# Nanobody substitutions at the RaiA interface

The target is the ribosome-associated translation inhibitor RaiA from the Parcubacteria group.

Target sequence: MKILLKATNFSLTPAISDYIEEKIGGLAKFIPDHDSPAVEARVEVGRTTQHHQKGDVFRAEVNLKIPGQLLRAERETGDLYASIDAVHDEMKRQIISFKEKRISKKVRAARRAEI

Starting nanobody, numbered sequentially along the chain: QVQLVESGGGPVEAGGSLRLSCAASGRTSSIKFMAWFRQAPGKEREFLSVLSWSDGDTSIADSVKGRFTMSRDPAKITVYLQMNGLKPEDTAVYYCAATSSNVVVIGGDGDDNYDWGQGTQVTVSS

This is the structural model for those sequences.
């Protein structure tokens, strides 16, 4: 999986990029092998100033390009690692749902072809 | 480490074309991605394109999509940036970069992620 990472309004550290590689890169195990060469994850992480009186809010966003599909998740929390975790969990859920839809279409198509 | 040498820059008239080259040497077996960036005077460094060394797949920044194309010669361990329809706004120093990481930092403070070339100047006259 290719991960394109953009950070805004804070300094990216090796610890943060390693964590993103671990969590977002780990989503590859849920993606079918034949789609894997075409998969690109665009990851944006940043500190926002939208919540002026509540302290820092950290946003994580993932856009996952799979053949024929774009999956997107974003989360904001007071902790960047928590935001990455929440986006990971939502993205995993969407990948599984996408696979289930695809399997159902394939099964119906295979039954028609056998006639 | 990986050494990178850019070439092919220079003056060009608006509407013209250039092809930049970047030859890699040294520990090239560790390269996972090669990328092009540029930096105009007084501006932050801008991501242009990235190539996956394993399969030659590329991603290109929206700002140059349709005008710039990245390619490679795997035998020479060289990447190219074909630049068409050049504009005065394309005037910049163009940098080649290489990384052994699966994470390609395209924005923010990510200079340590890459080995960098020295840069090649592209100047587009009106």

All structures and outcomes here are computational predictions about the interface, not measurements.

## CDR3 along the target's first strand

The first variant, G107N, is predicted to improve binding and becomes the running best. In the binder's CDR3, G107 offers only a backbone hydrogen bond to target A7. Asparagine still hydrogen-bonds to that backbone and also packs against target K6 and A7, while binder S59 gains packing with target K2. The likely benefit is that a side chain now covers strand surface that glycine leaves bare.

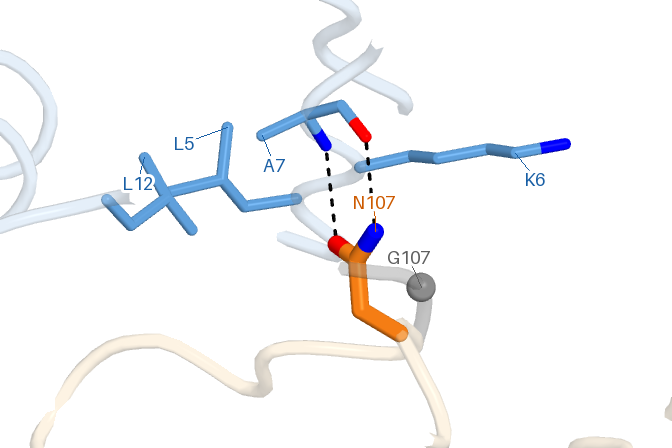
G107N beside target L5, K6, A7 and L12, with the old side chain in gray, the new one in orange and target residues in blue. Throughout, dashed lines are the polar contacts of just the one model drawn; the description keeps to bonds found in a majority of the models.

D109S, farther along CDR3, ranks lower and is dropped. The aspartate has no lasting contact with the target, and serine only grazes target L12. Binder D57 picks up packing against target P37, so the contacts offer no clear reason for the decline.

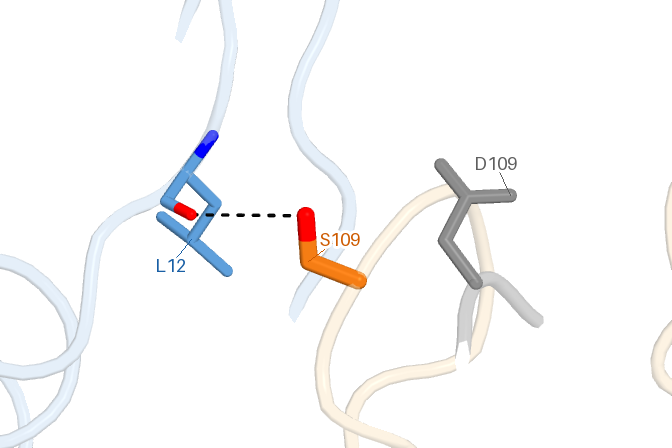
D109S near target L12, with the old binder superimposed on the new pose.

With F33Y in CDR1 and N102R in CDR3, the modelled interface improves, and both substitutions join the running best. Tyrosine rests against target K2, as phenylalanine does. At binder position 102, a hydrogen bond to E21 on the target helix becomes a salt bridge, with packing preserved, and binder D57 also settles against target P37. Pairing a positive side chain with the glutamate is a plausible source of the gain, although neither substitution is tested alone.

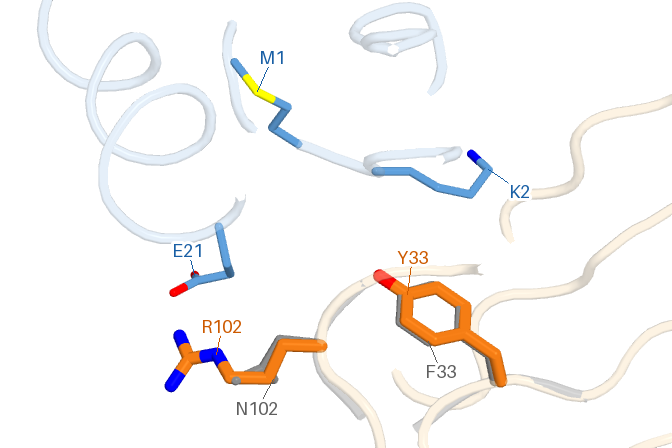
N102R and F33Y with target M1, K2 and E21.

## The strand pairing and the patch around target K2

Combining Y33D with N107F is predicted to impair binding severely, so neither is kept. In the running best, binder Y33 lies against target K2, and binder N107 contacts target K6 and A7. The variant cannot be placed reliably on the target, leaving no new contacts to compare. Aspartate might seem a natural partner for lysine, but it gives up the ring that can support lysine's long hydrocarbon stem. That loss may matter, though the effect of N107F cannot be separated from it.

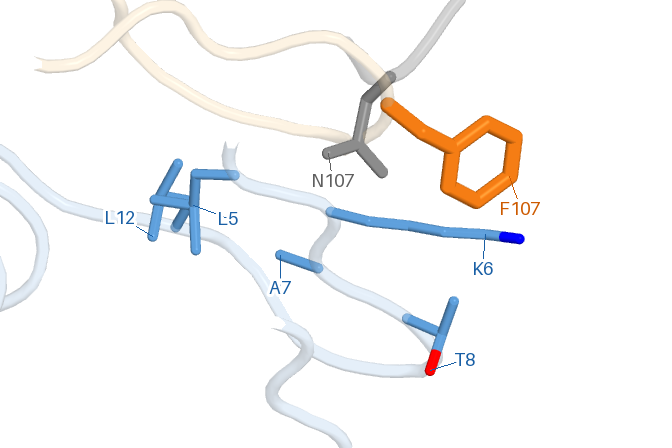
N107F among target L5, K6, A7, T8 and L12.

The variant carrying Y33K, S59R and N107T ranks far lower and is discarded. Its binding position is uncertain, so any explanation rests on the old contacts. Binder Y33 and the CDR2 residue S59 both touch target K2, with the serine hydrogen-bonding to it and to target E40. Lysine and arginine would bring positive charge close to K2, which could be repulsive. Threonine may separately disturb the fit against target K6 and A7.

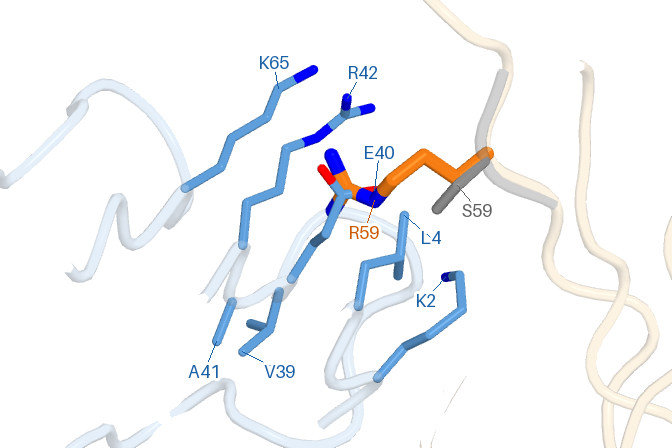
S59R overlaid on the earlier design's pose, with target residues including K2, L4, E40 and R42.

V104Y alone makes the modelled interface deteriorate sharply, and valine stays. Binder V104 lies in the stretch of CDR3 that pairs with the target strand, making backbone hydrogen bonds to target I3 and L5 and packing against L4. With tyrosine, no dependable arrangement of the complex emerges. Valine is compact, hydrophobic and well suited to strands, and a large ring with a polar tip probably fits this site poorly.

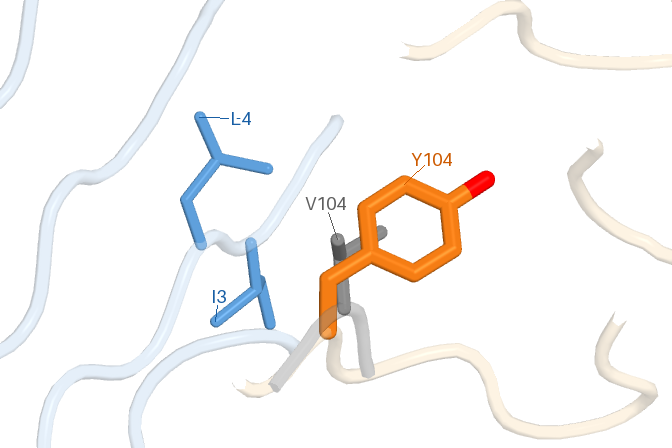
V104Y next to target I3 and L4.

## CDR2 and the length of CDR3

D111G leaves the ranking essentially unchanged and is not carried forward. Neither aspartate nor glycine makes a persistent target contact from this CDR3 position, which is consistent with the side chain contributing little in this design.

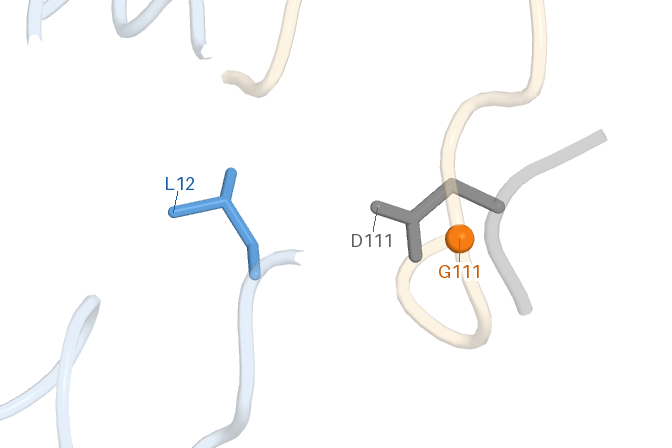
D111G in the neighborhood of target L12.

Together, S59R, V105F and D111T are predicted to impair binding greatly, leaving the running best as it is. Beforehand, binder S59 bridges target K2 and E40, binder V105 leans on target L12, and binder D111 has no stable partner. Afterward, the model is too uncertain to assign contacts. S59R has now appeared in two poorly ranked variants, which makes it a suspect, but phenylalanine could also be too bulky beside L12.

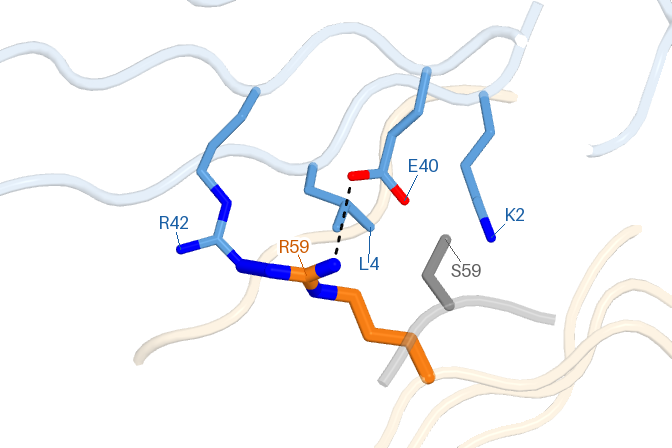
S59R with target K2, L4, E40 and R42.

V50I, V103L and I106R as a group also rank far lower and are set aside. In the running best, V50 in CDR2 touches target K2, and binder V103 nestles between I3 and L5 of the target strand and E21 of the helix. Binder I106 packs against target L4 and K6 while bonding to the backbone of L5. The variant has no trustworthy placement. Arginine near K6 could be repelled, and leucine lacks valine's strand-favoring beta branch, but the responsibility cannot be divided among the substitutions.

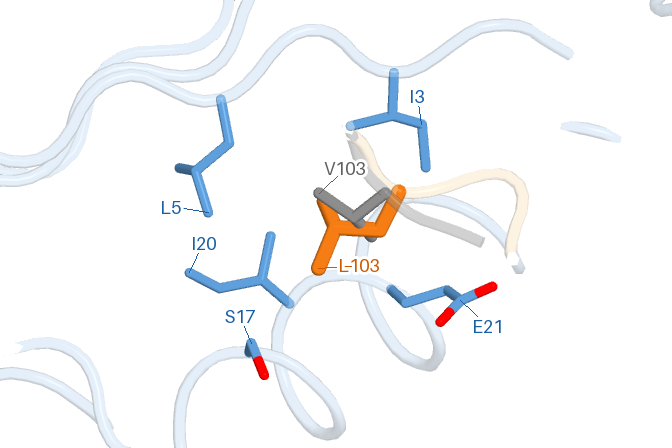
V103L surrounded by target I3, L5, S17, I20 and E21.

Predicted binding holds about level with T58D, so the running best keeps its threonine. Either residue at this CDR2 position only brushes target K2. Binder D57 loses its packing against target P37, and binder I60 loses a backbone hydrogen bond to target R42, which suggests that those peripheral contacts carry little weight.

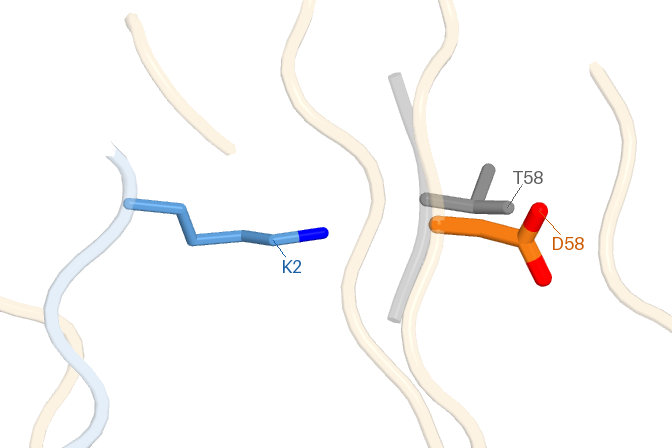
T58D beside target K2.

The modelled interface deteriorates badly with T58S and V104A, and the pair is rejected. Binder T58 starts with only a glancing contact to target K2, whereas binder V104 engages target I3, L4 and L5. No reliable complex is predicted for the variant. Alanine can form the same backbone bonds in principle, but it offers less hydrophobic surface and favors strands less. Since position 58 tolerates aspartate, V104A is the likelier cause, though it is not isolated here.

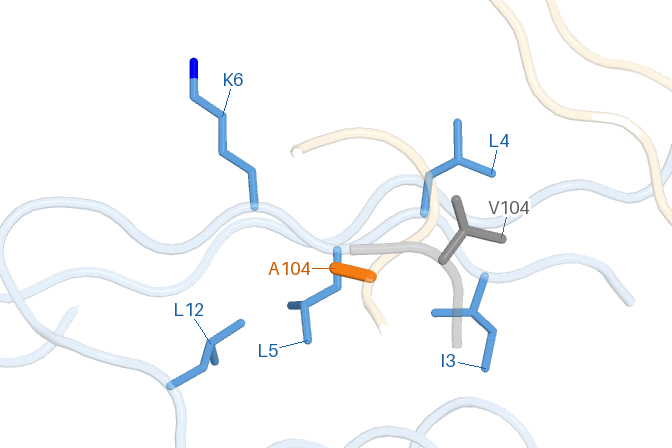
V104A placed on the earlier design's pose, with target I3, L4, L5, K6 and L12.

A variant with V50W, R102K and V103L ranks far below the running best and is not adopted. It alters the binder's packing against target K2, its salt bridge to target E21 and its fit against target I3 and L5 all at once, and the resulting geometry is too doubtful to interpret. Tryptophan may simply be too large at position 50. V103L also recurs from an earlier low-ranking variant, but both times it comes with a substitution of binder V50.

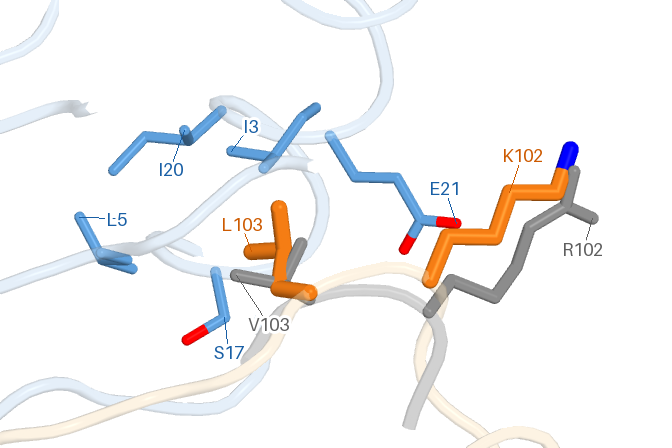
V103L and R102K with target I3, L5, S17, I20 and E21.

## The target strand and its adjoining loop

R102K, N107Y and D109S together are predicted to improve binding, and all three enter the running best. Binder K102 still packs against target E21 but lacks arginine's salt bridge. Where asparagine contacts target K6 and A7, binder Y107 makes backbone hydrogen bonds with target L5 and A7 and packs against K6 and T8. Binder position 109, previously unengaged, now hydrogen-bonds to the backbones of target F10 and L12. Binder D111 follows, gaining a backbone bond with target L12 and packing against P14.

Elsewhere, binder F47 loses contact with target L4, and binder I60 loses its bond to target R42. The longer run of CDR3 contacts plausibly outweighs these losses, though no single substitution can take the credit. D109S alone ranks lower in an earlier background, so its value may depend on its neighbors.

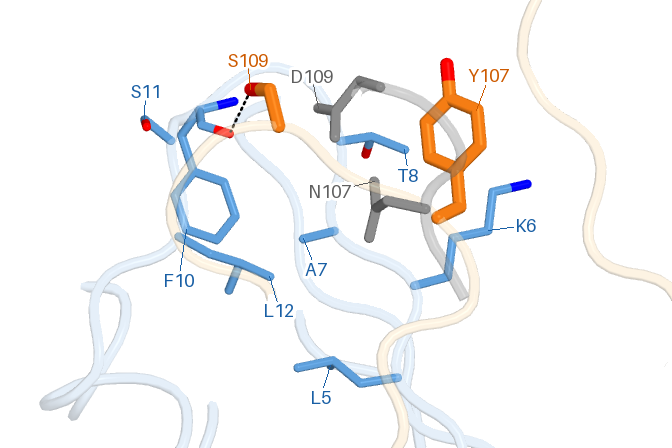
N107Y and D109S along target L5, K6, A7, T8, F10, S11 and L12.

V104T ranks much lower, so valine is again retained. Threonine keeps the backbone bonds to target I3 and L5 and the packing against L4, so the contacts alone do not explain the drop. It has nearly the shape of valine, with a hydroxyl replacing one methyl group. A reasonable inference is that burying this polar group beside a leucine is costly. Taken with the tyrosine and alanine variants, this suggests that the site needs both valine's size and its nonpolar character.

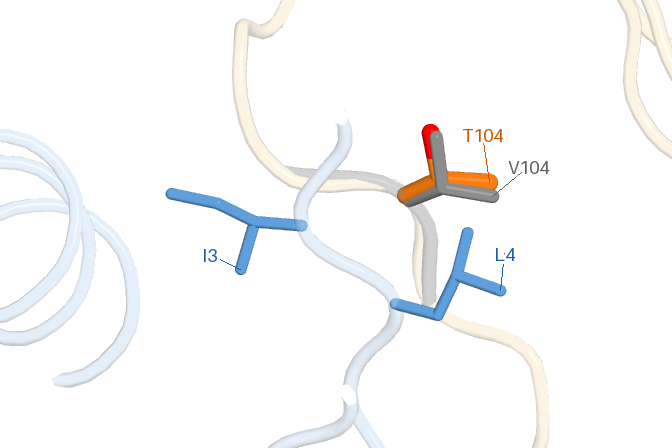
V104T against target I3 and L4.

With S59D and Y107R, the modelled interface deteriorates greatly, and neither is kept. Binder D59 trades serine's hydrogen bonds for salt bridges to target K2 and R42, but it sits close to the negative target E40, and binder D57 loses its own bridge to K2. Binder R107 keeps the backbone bond to target A7 and the packing against K6, now with positive charges side by side, and gives up target L5 and T8. Binder I106 also stops packing against target L4, and binder S109 loses its backbone bond with target L12. Repulsion and lost contacts probably cost more than the new salt bridges return.

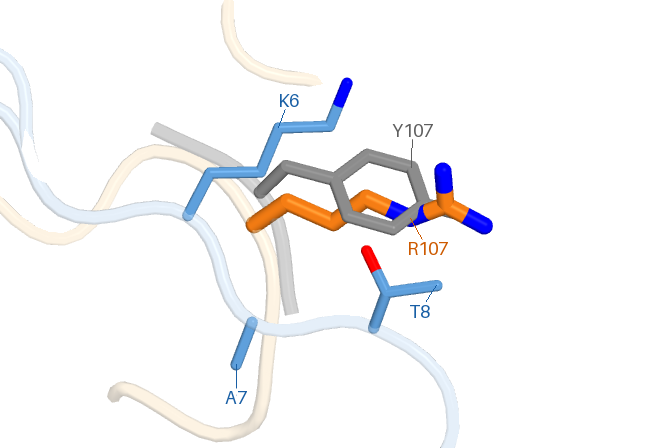
Y107R alongside target K6, A7 and T8.

## The interface as a whole

The best design overall carries F33Y, N102K, G107Y and D109S relative to the starting nanobody, and it ranks far higher than that design.

Final sequence: QVQLVESGGGPVEAGGSLRLSCAASGRTSSIKYMAWFRQAPGKEREFLSVLSWSDGDTSIADSVKGRFTMSRDPAKITVYLQMNGLKPEDTAVYYCAATSSKVVVIYGSGDDNYDWGQGTQVTVSS

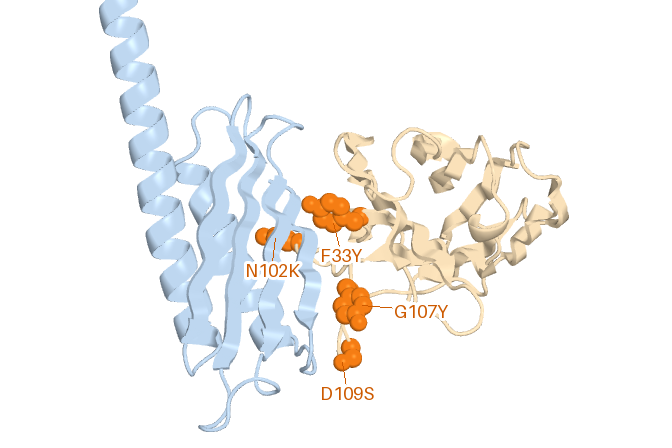
The final complex, with the target in pale blue, the binder in pale orange and side chains that differ from the start as orange spheres.

The predictions favor a binder whose CDR3 pairs, backbone to backbone, with the target strand from I3 to A7. Binder V103, V104, V105 and I106 form the core, placing beta-branched hydrophobic side chains against target I3, L4, L5 and L12. The evidence is strongest at position 104, where valine ranks far above every alternative tried. Beyond this core, the favored combination has tyrosine at binder position 107 against target K6 and T8, with a small polar serine at 109 reaching the target loop. Binder D111 extends the backbone bonding there.

On the helix side, the higher-ranking designs place a long positive side chain at binder position 102 against target E21. Around target K2, they use an aromatic ring at binder position 33, an aspartate at 57 and a small neutral serine at 59, which can hydrogen-bond to both K2 and the oppositely charged E40.

The predictions argue against changing the size or polarity of binder V104. More tentatively, because the evidence comes from combined substitutions, they disfavor extra bulk at binder positions 50, 103 and 105, either charge at 33 or 59, and positive side chains facing target K6.